The DUF6894 domain-containing protein from Mesorhizobium poses a problem of mixed chemistry. At the site considered here, helices and strands bring leucine, isoleucine and phenylalanine side chains together with aspartates, glutamates and arginines. A binder has to cover the greasy surface while leaving the charged groups either a partner or access to water.

The target sequence is: MARFFFDLTDNGTSFPDTEGTDLPSLEAAEDEAARALLEIARDNMPDGAYRQVVLHVHDGTSAPVFVVKVTFELMRNGSLPARSV

The starting binder, a nanobody, is: EVQLLESGGGEVQPGGSLRLSCAASGFTFSRSGMSWYRQAPGKQREWVSYISNDGSTYYAESVKGRFTISRDNAKNTLYLQMSSLRAEDTAVYYCAKGYGFRSLRTLSRIATVWGQGTLVTVKP

The two are predicted to dock like this:
Amino acid sequence: MARFFFDLTDNGTSFPDTEGTDLPSLEAAEDEAARALLEIARDNMPDGAYRQVVLHVHDGTSAPVFVVKVTFELMRNGSLPARSV
Amino acid sequence: EVQLLESGGGEVQPGGSLRLSCAASGFTFSRSGMSWYRQAPGKQREWVSYISNDGSTYYAESVKGRFTISRDNAKNTLYLQMSSLRAEDTAVYYCAKGYGFRSLRTLSRIATVWGQGTLVTVKP
Repeated sequence: MARFFFDLTDNGTSFPDTEGTDLPSLEAAEDEAARALLEIARDNMPDGAYRQVVLHVHDGTSAPVFVVKVTFELMRNGSLPARSV
Repeated sequence: EVQLLESGGGEVQPGGSLRLSCAASGFTFSRSGMSWYRQAPGKQREWVSYISNDGSTYYAESVKGRFTISRDNAKNTLYLQMSSLRAEDTAVYYCAKGYGFRSLRTLSRIATVWGQGTLVTVKP
């Protein structure tokens, strides 16, 4: 068991995790973080042309152990190749 | 804009009951996780209960068995049924919007928008 902290940012707004969660492995933490982000995306995206939610996962130190993100981005005509004749 | 408006607070005797309501607007209520928090005078705000978008519920140990969180997605309304009230339940109760999920229960403590609060007073 190790304790992991799942700090969330949503379009730059931060929500630190001060409690943490005990999980059996790094792989378990990765799986839980990915699952949580996919649930958030399903329920909160799309929301305008851009929304990004990020989990910064750490073990209580200042450096993250890993990062998982989900991004919705609608790219309009300025980002598309010009159509040839 | 997201708006949350609590109601149903008031004065009650020990052992009494109250039902709090929170009217929600400006977002897809049925897709959000919702919470109740409370803040007693001179204390930090504390989490009370959470209900996910699919109806899964969690409670703080201090209220388990006495409080019931519920939601009515057709009315965009969150409820907290409080029973067996005690003096230590006296607080301003806040409705809060979070994310809808079941994994990583620690994330149920995220509140992105808060209501103005409704006062519950349990008289000695």

Every structure and outcome below is computed rather than measured. Residues are numbered sequentially along each chain, not by an antibody scheme. Each design is made from, and compared with, the best so far, called the incumbent.

## Design 1: G100N

In this binder, G100N does not appreciably alter predicted binding. Gly100, in the binder's CDR3 loop, only grazes the target's Glu39 and Asp43. Asparagine adds a hydrogen bond to Asp43, but the binder's Asn53 loses its own bond to that residue, so the changes may cancel. The starting design remains the incumbent.

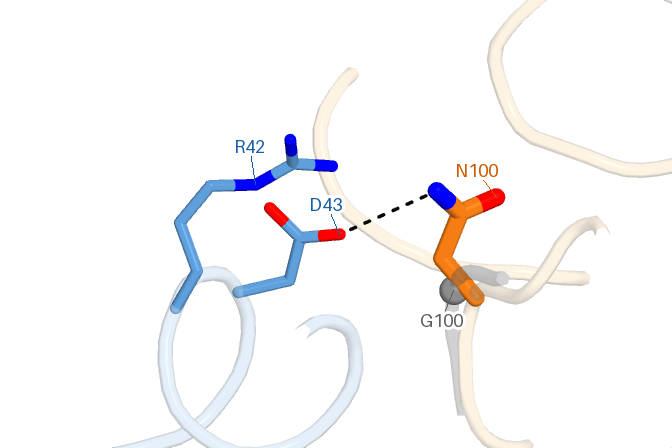
G100N beside target Arg42 and Asp43, with the old side chain in gray, the new one in orange and target residues in blue. These views use one predicted model apiece and draw its polar contacts as dashes; the text goes by what most predictions agree on, which may be fewer bonds.

## Design 2: I110P

Here is the call for I110P: predicted binding is sharply down. Ile110 in CDR3 rests against the target's strand residues Leu8 and Phe15, and with proline the binder cannot be placed reliably. Proline offers less hydrophobic reach and restricts the backbone, either of which could be responsible.

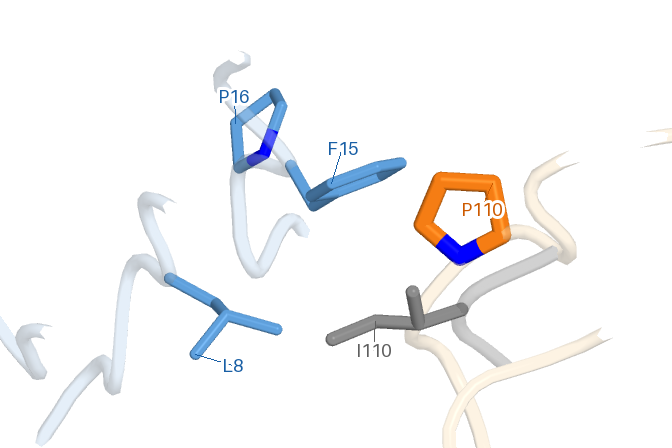
I110P with target Leu8, Phe15 and Pro16.

## Design 3: Y99Q

For Y99Q and binding to the target, the predicted direction is steeply downward. Tyr99 in CDR3 lies against target Leu8, Ile40 and Asn44 and hydrogen-bonds to Asp10. The variant has no convincing bound arrangement. Glutamine can form hydrogen bonds, but it probably cannot replace a broad ring with a polar tip.

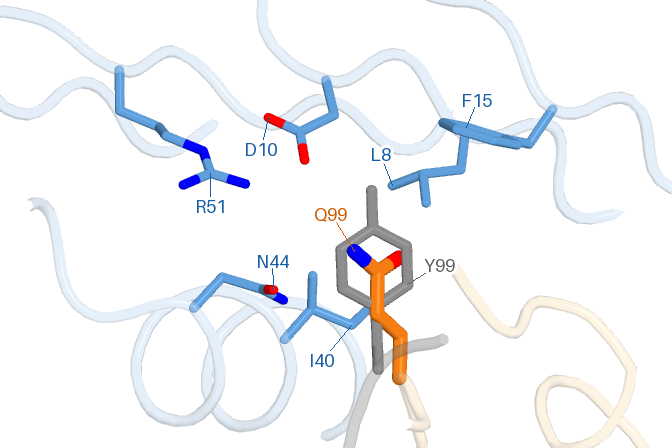
Y99Q among target Leu8, Asp10, Ile40 and Asn44.

## Design 4: L104P

L104P modifies the binder, and its predicted affinity falls. Leu104 in CDR3 fits against Phe6 on a target strand and Glu32 on a helix, whereas the proline variant's placement is uncertain. Losing leucine's fit is a plausible cause, perhaps compounded by a distorted loop.

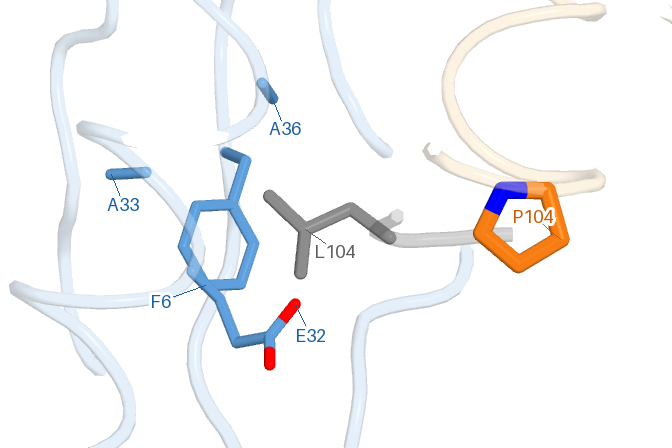
L104P laid onto the earlier design's pose, with target Phe6, Glu32, Ala33 and Ala36.

## Design 5: F101V

In this binder, F101V boosts predicted binding. Both side chains at this CDR3 position touch the target's helical Ile40, and the binder's Ser103 now gains a backbone hydrogen bond to target Glu39. The smaller valine may let the loop settle better against the helix. This design becomes the incumbent.

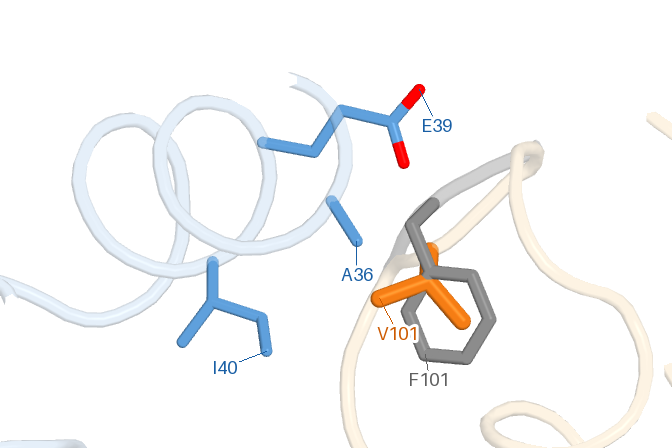
F101V beside target Ala36, Glu39 and Ile40.

## Design 6: L104F

The call for L104F is that computed binding is down. In the incumbent, Leu104 nestles among target Phe6, Thr21, Glu32 and Ala36; with phenylalanine, no dependable pose emerges. Both residues are hydrophobic, which suggests that size and shape matter here too.

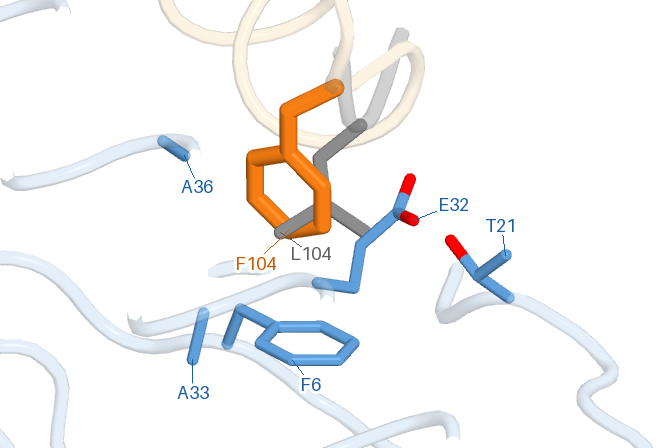
L104F among target Phe6, Thr21, Glu32, Ala33 and Ala36.

## Design 7: G100N

With G100N made alongside Val101, predicted binding moves upward. Where glycine only brushes target Asp43, asparagine hydrogen-bonds to it and packs against it, and this time no other contact is lost. An amide is a natural donor to a carboxylate, though its value apparently depends on the surrounding loop. Asn100 joins the incumbent.

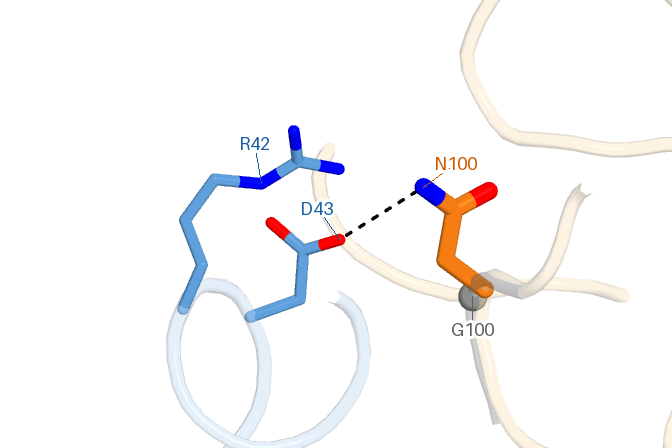
G100N beside target Arg42 and Asp43.

## Design 8: L104F+R109K

The binder takes on L104F+R109K, and its expected affinity falls steeply. In the incumbent's CDR3, Leu104 contacts target Phe6, Glu32 and Ala36, while Arg109 packs against target Glu19 and forms a salt bridge with it. The variant cannot be positioned with confidence. L104F is already unfavorable in an earlier background, and lysine's share is not isolated.

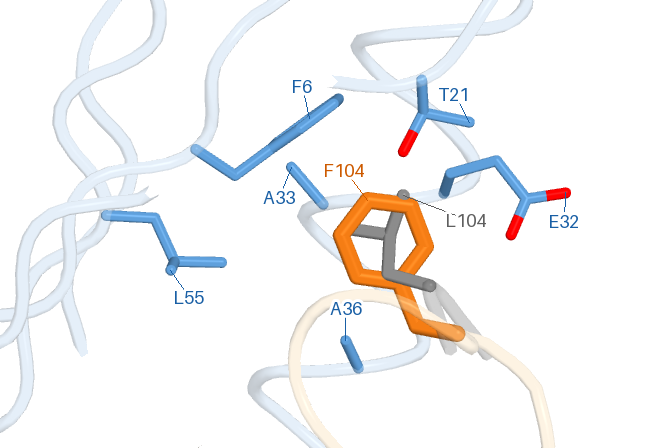
L104F with target Phe6, Thr21, Glu32, Ala33, Ala36 and Leu55.

## Design 9: Y99K+L104H

In this binder, Y99K+L104H greatly reduces predicted binding. The incumbent's Tyr99 meets target Leu8, Asp10 and Ile40, and its Leu104 meets Phe6, Glu32 and Ala36. The variant yields no trustworthy pose. Both mutations bring more polar groups to partly greasy surfaces, a likely cost that cannot be divided between them.

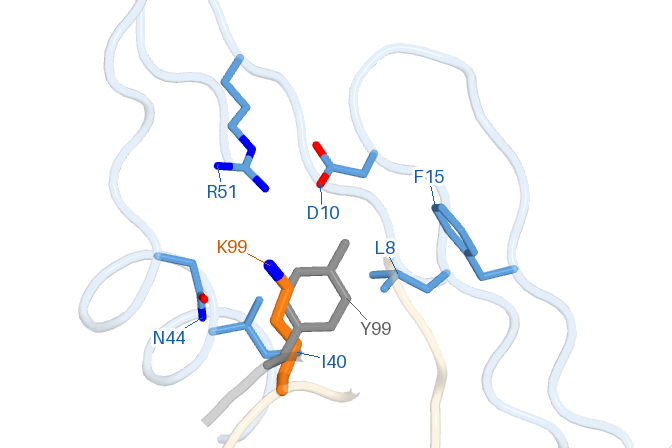
Y99K among target Leu8, Asp10, Ile40 and Asn44.

## Design 10: L107I

Here is the call for L107I: modelled binding is down. Leu107 in CDR3 touches the target's strand residue Leu55. Isoleucine keeps that contact and also reaches target Leu8, but the binder's Thr106 loses its hydrogen bond to target Asp17. Branching next to the backbone may fit this stretch of loop less well.

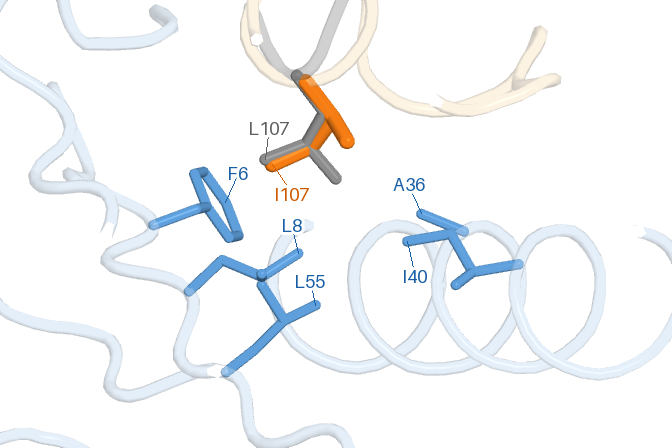
L107I with target Phe6, Leu8, Ala36, Ile40 and Leu55.

## Design 11: R31Y

For R31Y, predicted binding shows no clear direction. Arg31 in CDR1 hydrogen-bonds to the backbone of target Arg42 and leans on Asp43. Tyrosine keeps only the Asp43 contact, suggesting that the hydrogen bond contributes little on balance. The incumbent keeps arginine.

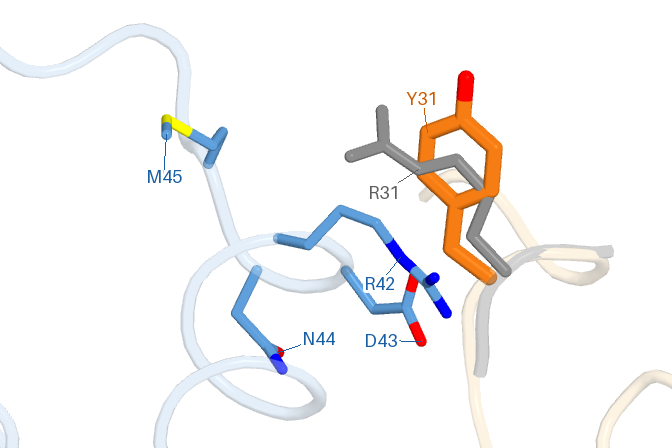
R31Y beside target Arg42, Asp43, Asn44 and Met45.

## Design 12: T106N

T106N modifies the binder, and its predicted affinity holds steady. Thr106 in CDR3 touches and hydrogen-bonds to Asp17 in a target loop, while asparagine instead touches Glu19 and bonds to the backbone of Gly20. The binder's Asn100 stops packing against target Asp43, and its Arg102 no longer sits near the like charge of target Arg42. These trades may balance, and threonine stays.

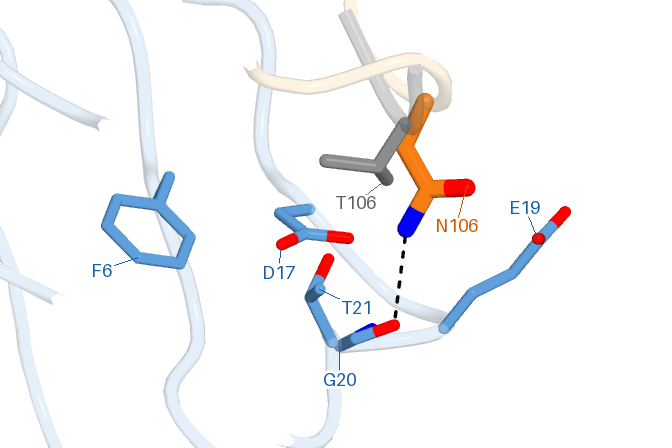
T106N with target Asp17, Glu19, Gly20 and Thr21.

## Design 13: L107M

In this binder, L107M reduces expected binding. Like isoleucine, methionine keeps leucine's contact with target Leu55 and adds Leu8, so the contacts alone do not explain the decline. Together, the replacements suggest that leucine's shape matters more than touching additional residues.

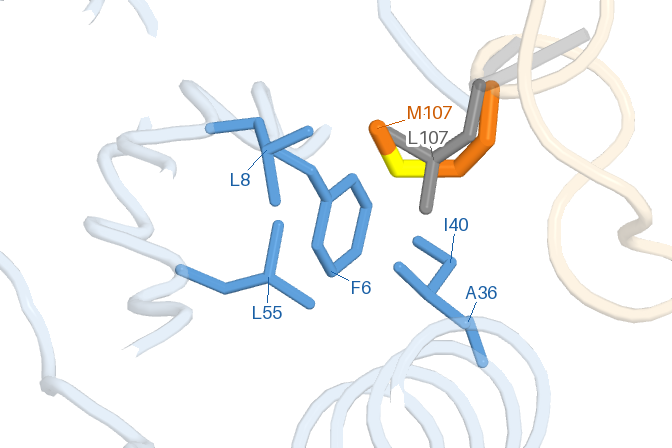
L107M with target Phe6, Leu8, Ala36, Ile40 and Leu55.

## Design 14: Y58D+S103A

The call for Y58D+S103A is that predicted binding is up. Position 58 in CDR2 has no lasting target contact before or after. In CDR3, Ala103 retains serine's packing against target Arg35 and Ala36 and its backbone hydrogen bond to Glu39, but gives up the side-chain bond to Glu39. The binder's Asn100 also loses packing against target Asp43.

Alanine may be cheaper to bury against the helix than serine, but neither mutation is tested alone, so neither earns the credit. Both are carried forward.

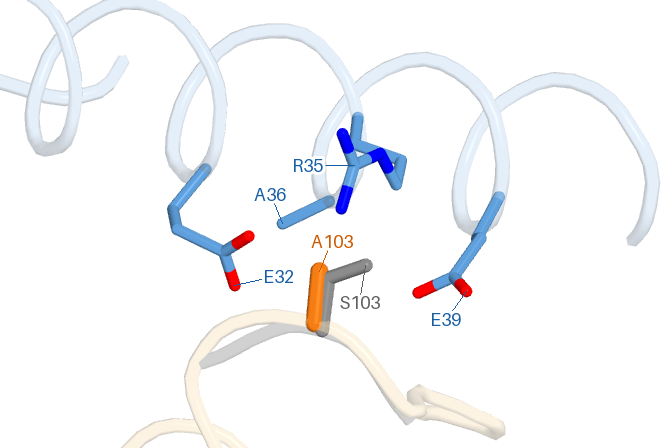
S103A beside target Glu32, Arg35, Ala36 and Glu39.

## Design 15: N100E+R102I

For N100E+R102I, the computed direction of binding is sharply downward. Glu100 loses asparagine's hydrogen bond to target Asp43 and merely skims the helix, while Ile102 preserves the backbone bond to target Glu39. Binder residues Arg31, Leu104 and Thr106 lose interactions too. Adding a negative charge and removing a positive one near these acids could cause repulsion, though the individual effects are unresolved.

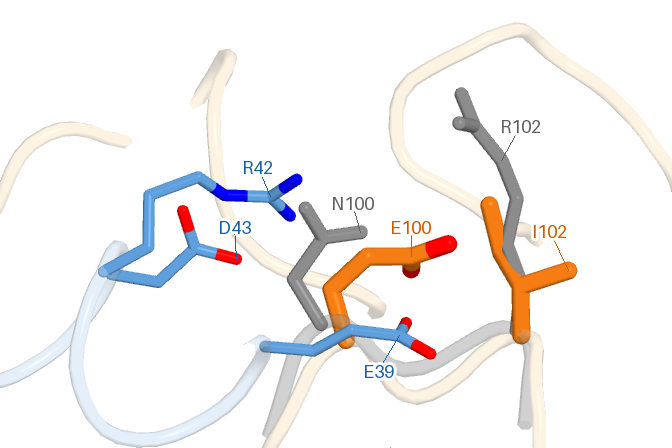
N100E+R102I with target Glu39, Arg42 and Asp43.

## Design 16: L104Q

The binder takes on L104Q, and its predicted affinity drops a long way. Leu104 sits among target Phe6, Glu32, Ala33 and Ala36, whereas glutamine scarcely reaches Glu32. The binder's neighboring Ala103 also loses its hold on target Arg35 and Glu39. A polar amide seems poorly suited to a niche that leucine fills with hydrocarbon.

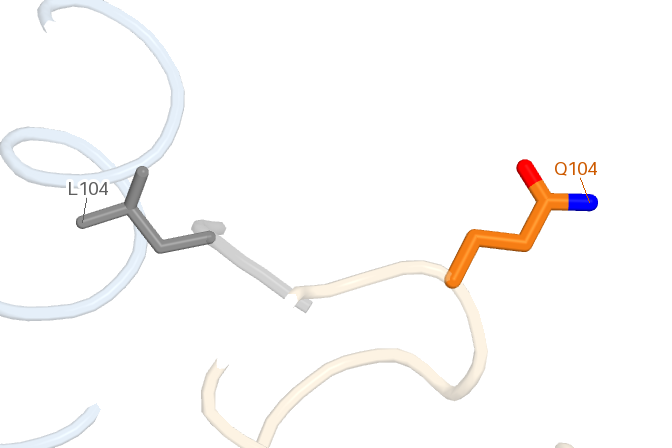
L104Q with the old binder laid onto the new pose and no target residue near enough to draw.

## Design 17: S108Q

In this binder, S108Q improves predicted binding. Neither serine nor glutamine at this CDR3 position makes a persistent contact with the target, so the contacts offer no explanation. Gln108 becomes part of the incumbent.

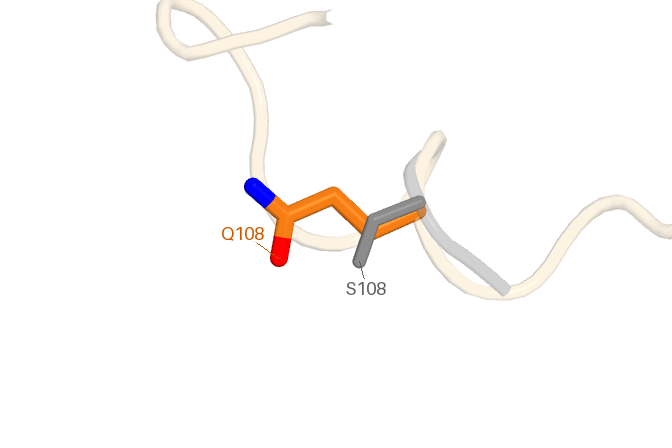
S108Q, with no target residue near enough to draw.

## Design 18: R109Y

Here is the call for R109Y: predicted binding is far down. Arginine's salt bridge to target Glu19 disappears, and tyrosine finds no stable partner. The binder's Arg31 and Asn100 lose interactions with target Asp43, and its Ile110 leaves target Leu8. Meanwhile, binder Thr28 and Arg31 pick up target Asp47 and Met45, respectively. This looks like a shift in pose, suggesting that the salt bridge helps hold CDR3 in place.

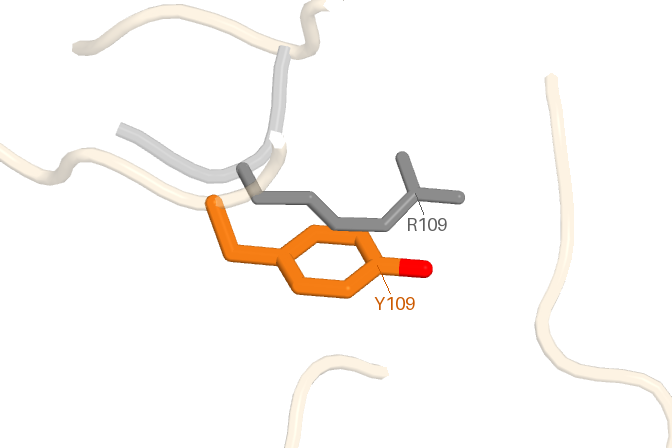
R109Y with the old binder laid onto the new pose and no target residue near enough to draw.

## Design 19: R102Y

For R102Y, predicted binding moves in no clear direction. Tyrosine keeps arginine's backbone hydrogen bond to target Glu39 and adds packing there. The binder's Tyr99 gains contact with target Asn44, while its Thr112 loses target Phe15. A bond made through the backbone may explain the tolerance for a different side chain. The incumbent is unchanged.

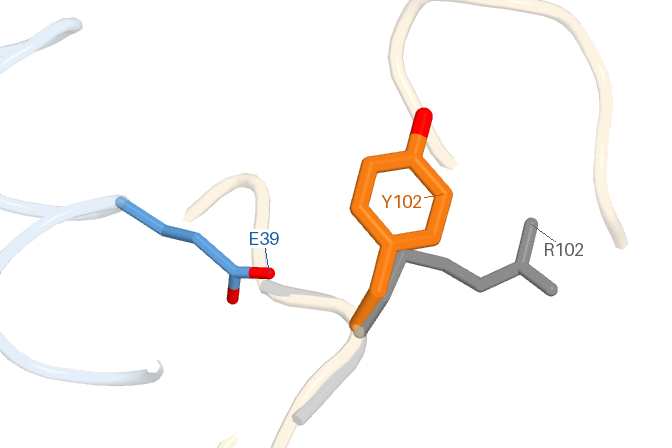
R102Y beside target Glu39.

## The overall best

The best is design 17, which carries Y58D+G100N+F101V+S103A+S108Q. It is predicted to bind far better than the start, and its interface is modelled with confidence.

Its sequence is: EVQLLESGGGEVQPGGSLRLSCAASGFTFSRSGMSWYRQAPGKQREWVSYISNDGSTDYAESVKGRFTISRDNAKNTLYLQMSSLRAEDTAVYYCAKGYNVRALRTLQRIATVWGQGTLVTVKP

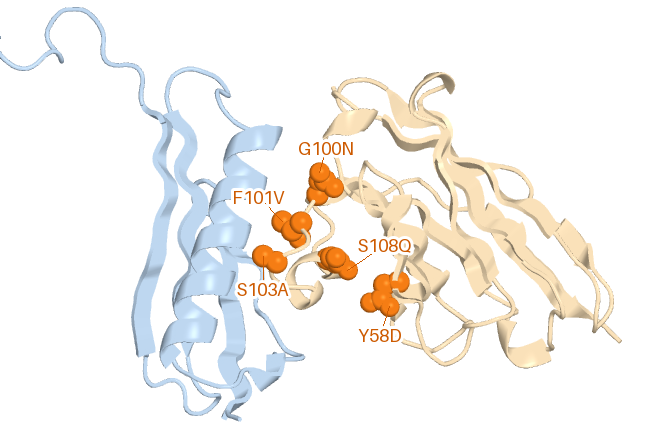
The whole final complex, with the target in pale blue, the binder in pale orange and side chains that differ from the start as orange spheres.

## What this target wants

The predictions favor an interface carried by CDR3, with closely fitted hydrophobic side chains. On the binder, that means Tyr99 covering target Leu8 and Ile40 while bonding to Asp10, Leu104 between target Phe6 and the helix, Leu107 on target Leu55, and Ile110 on target Leu8 and Phe15. At binder position 101, compact valine is preferred to phenylalanine.

Around that core, they favor partners for the target's acids: binder Arg109 for Glu19, Asn100 for Asp43 once Val101 is present, and the backbone at 102 and 103 for Glu39. Binder positions 31, 102 and 106 tolerate the single replacements tried. Gln108 and the pairing of Asp58 with Ala103 are also favored, for reasons the contacts leave open.

The changes to avoid in the binder are proline at 104 or 110, polar or aromatic residues at 104, flexible polar replacements for Tyr99, and loss of the salt bridge at 109. Making the loop more acidic near target Glu39 and Asp43 also looks risky. Even swapping Leu107 for isoleucine or methionine lowers predicted binding, so at this site a hydrophobic side chain appears to need a matching shape as well.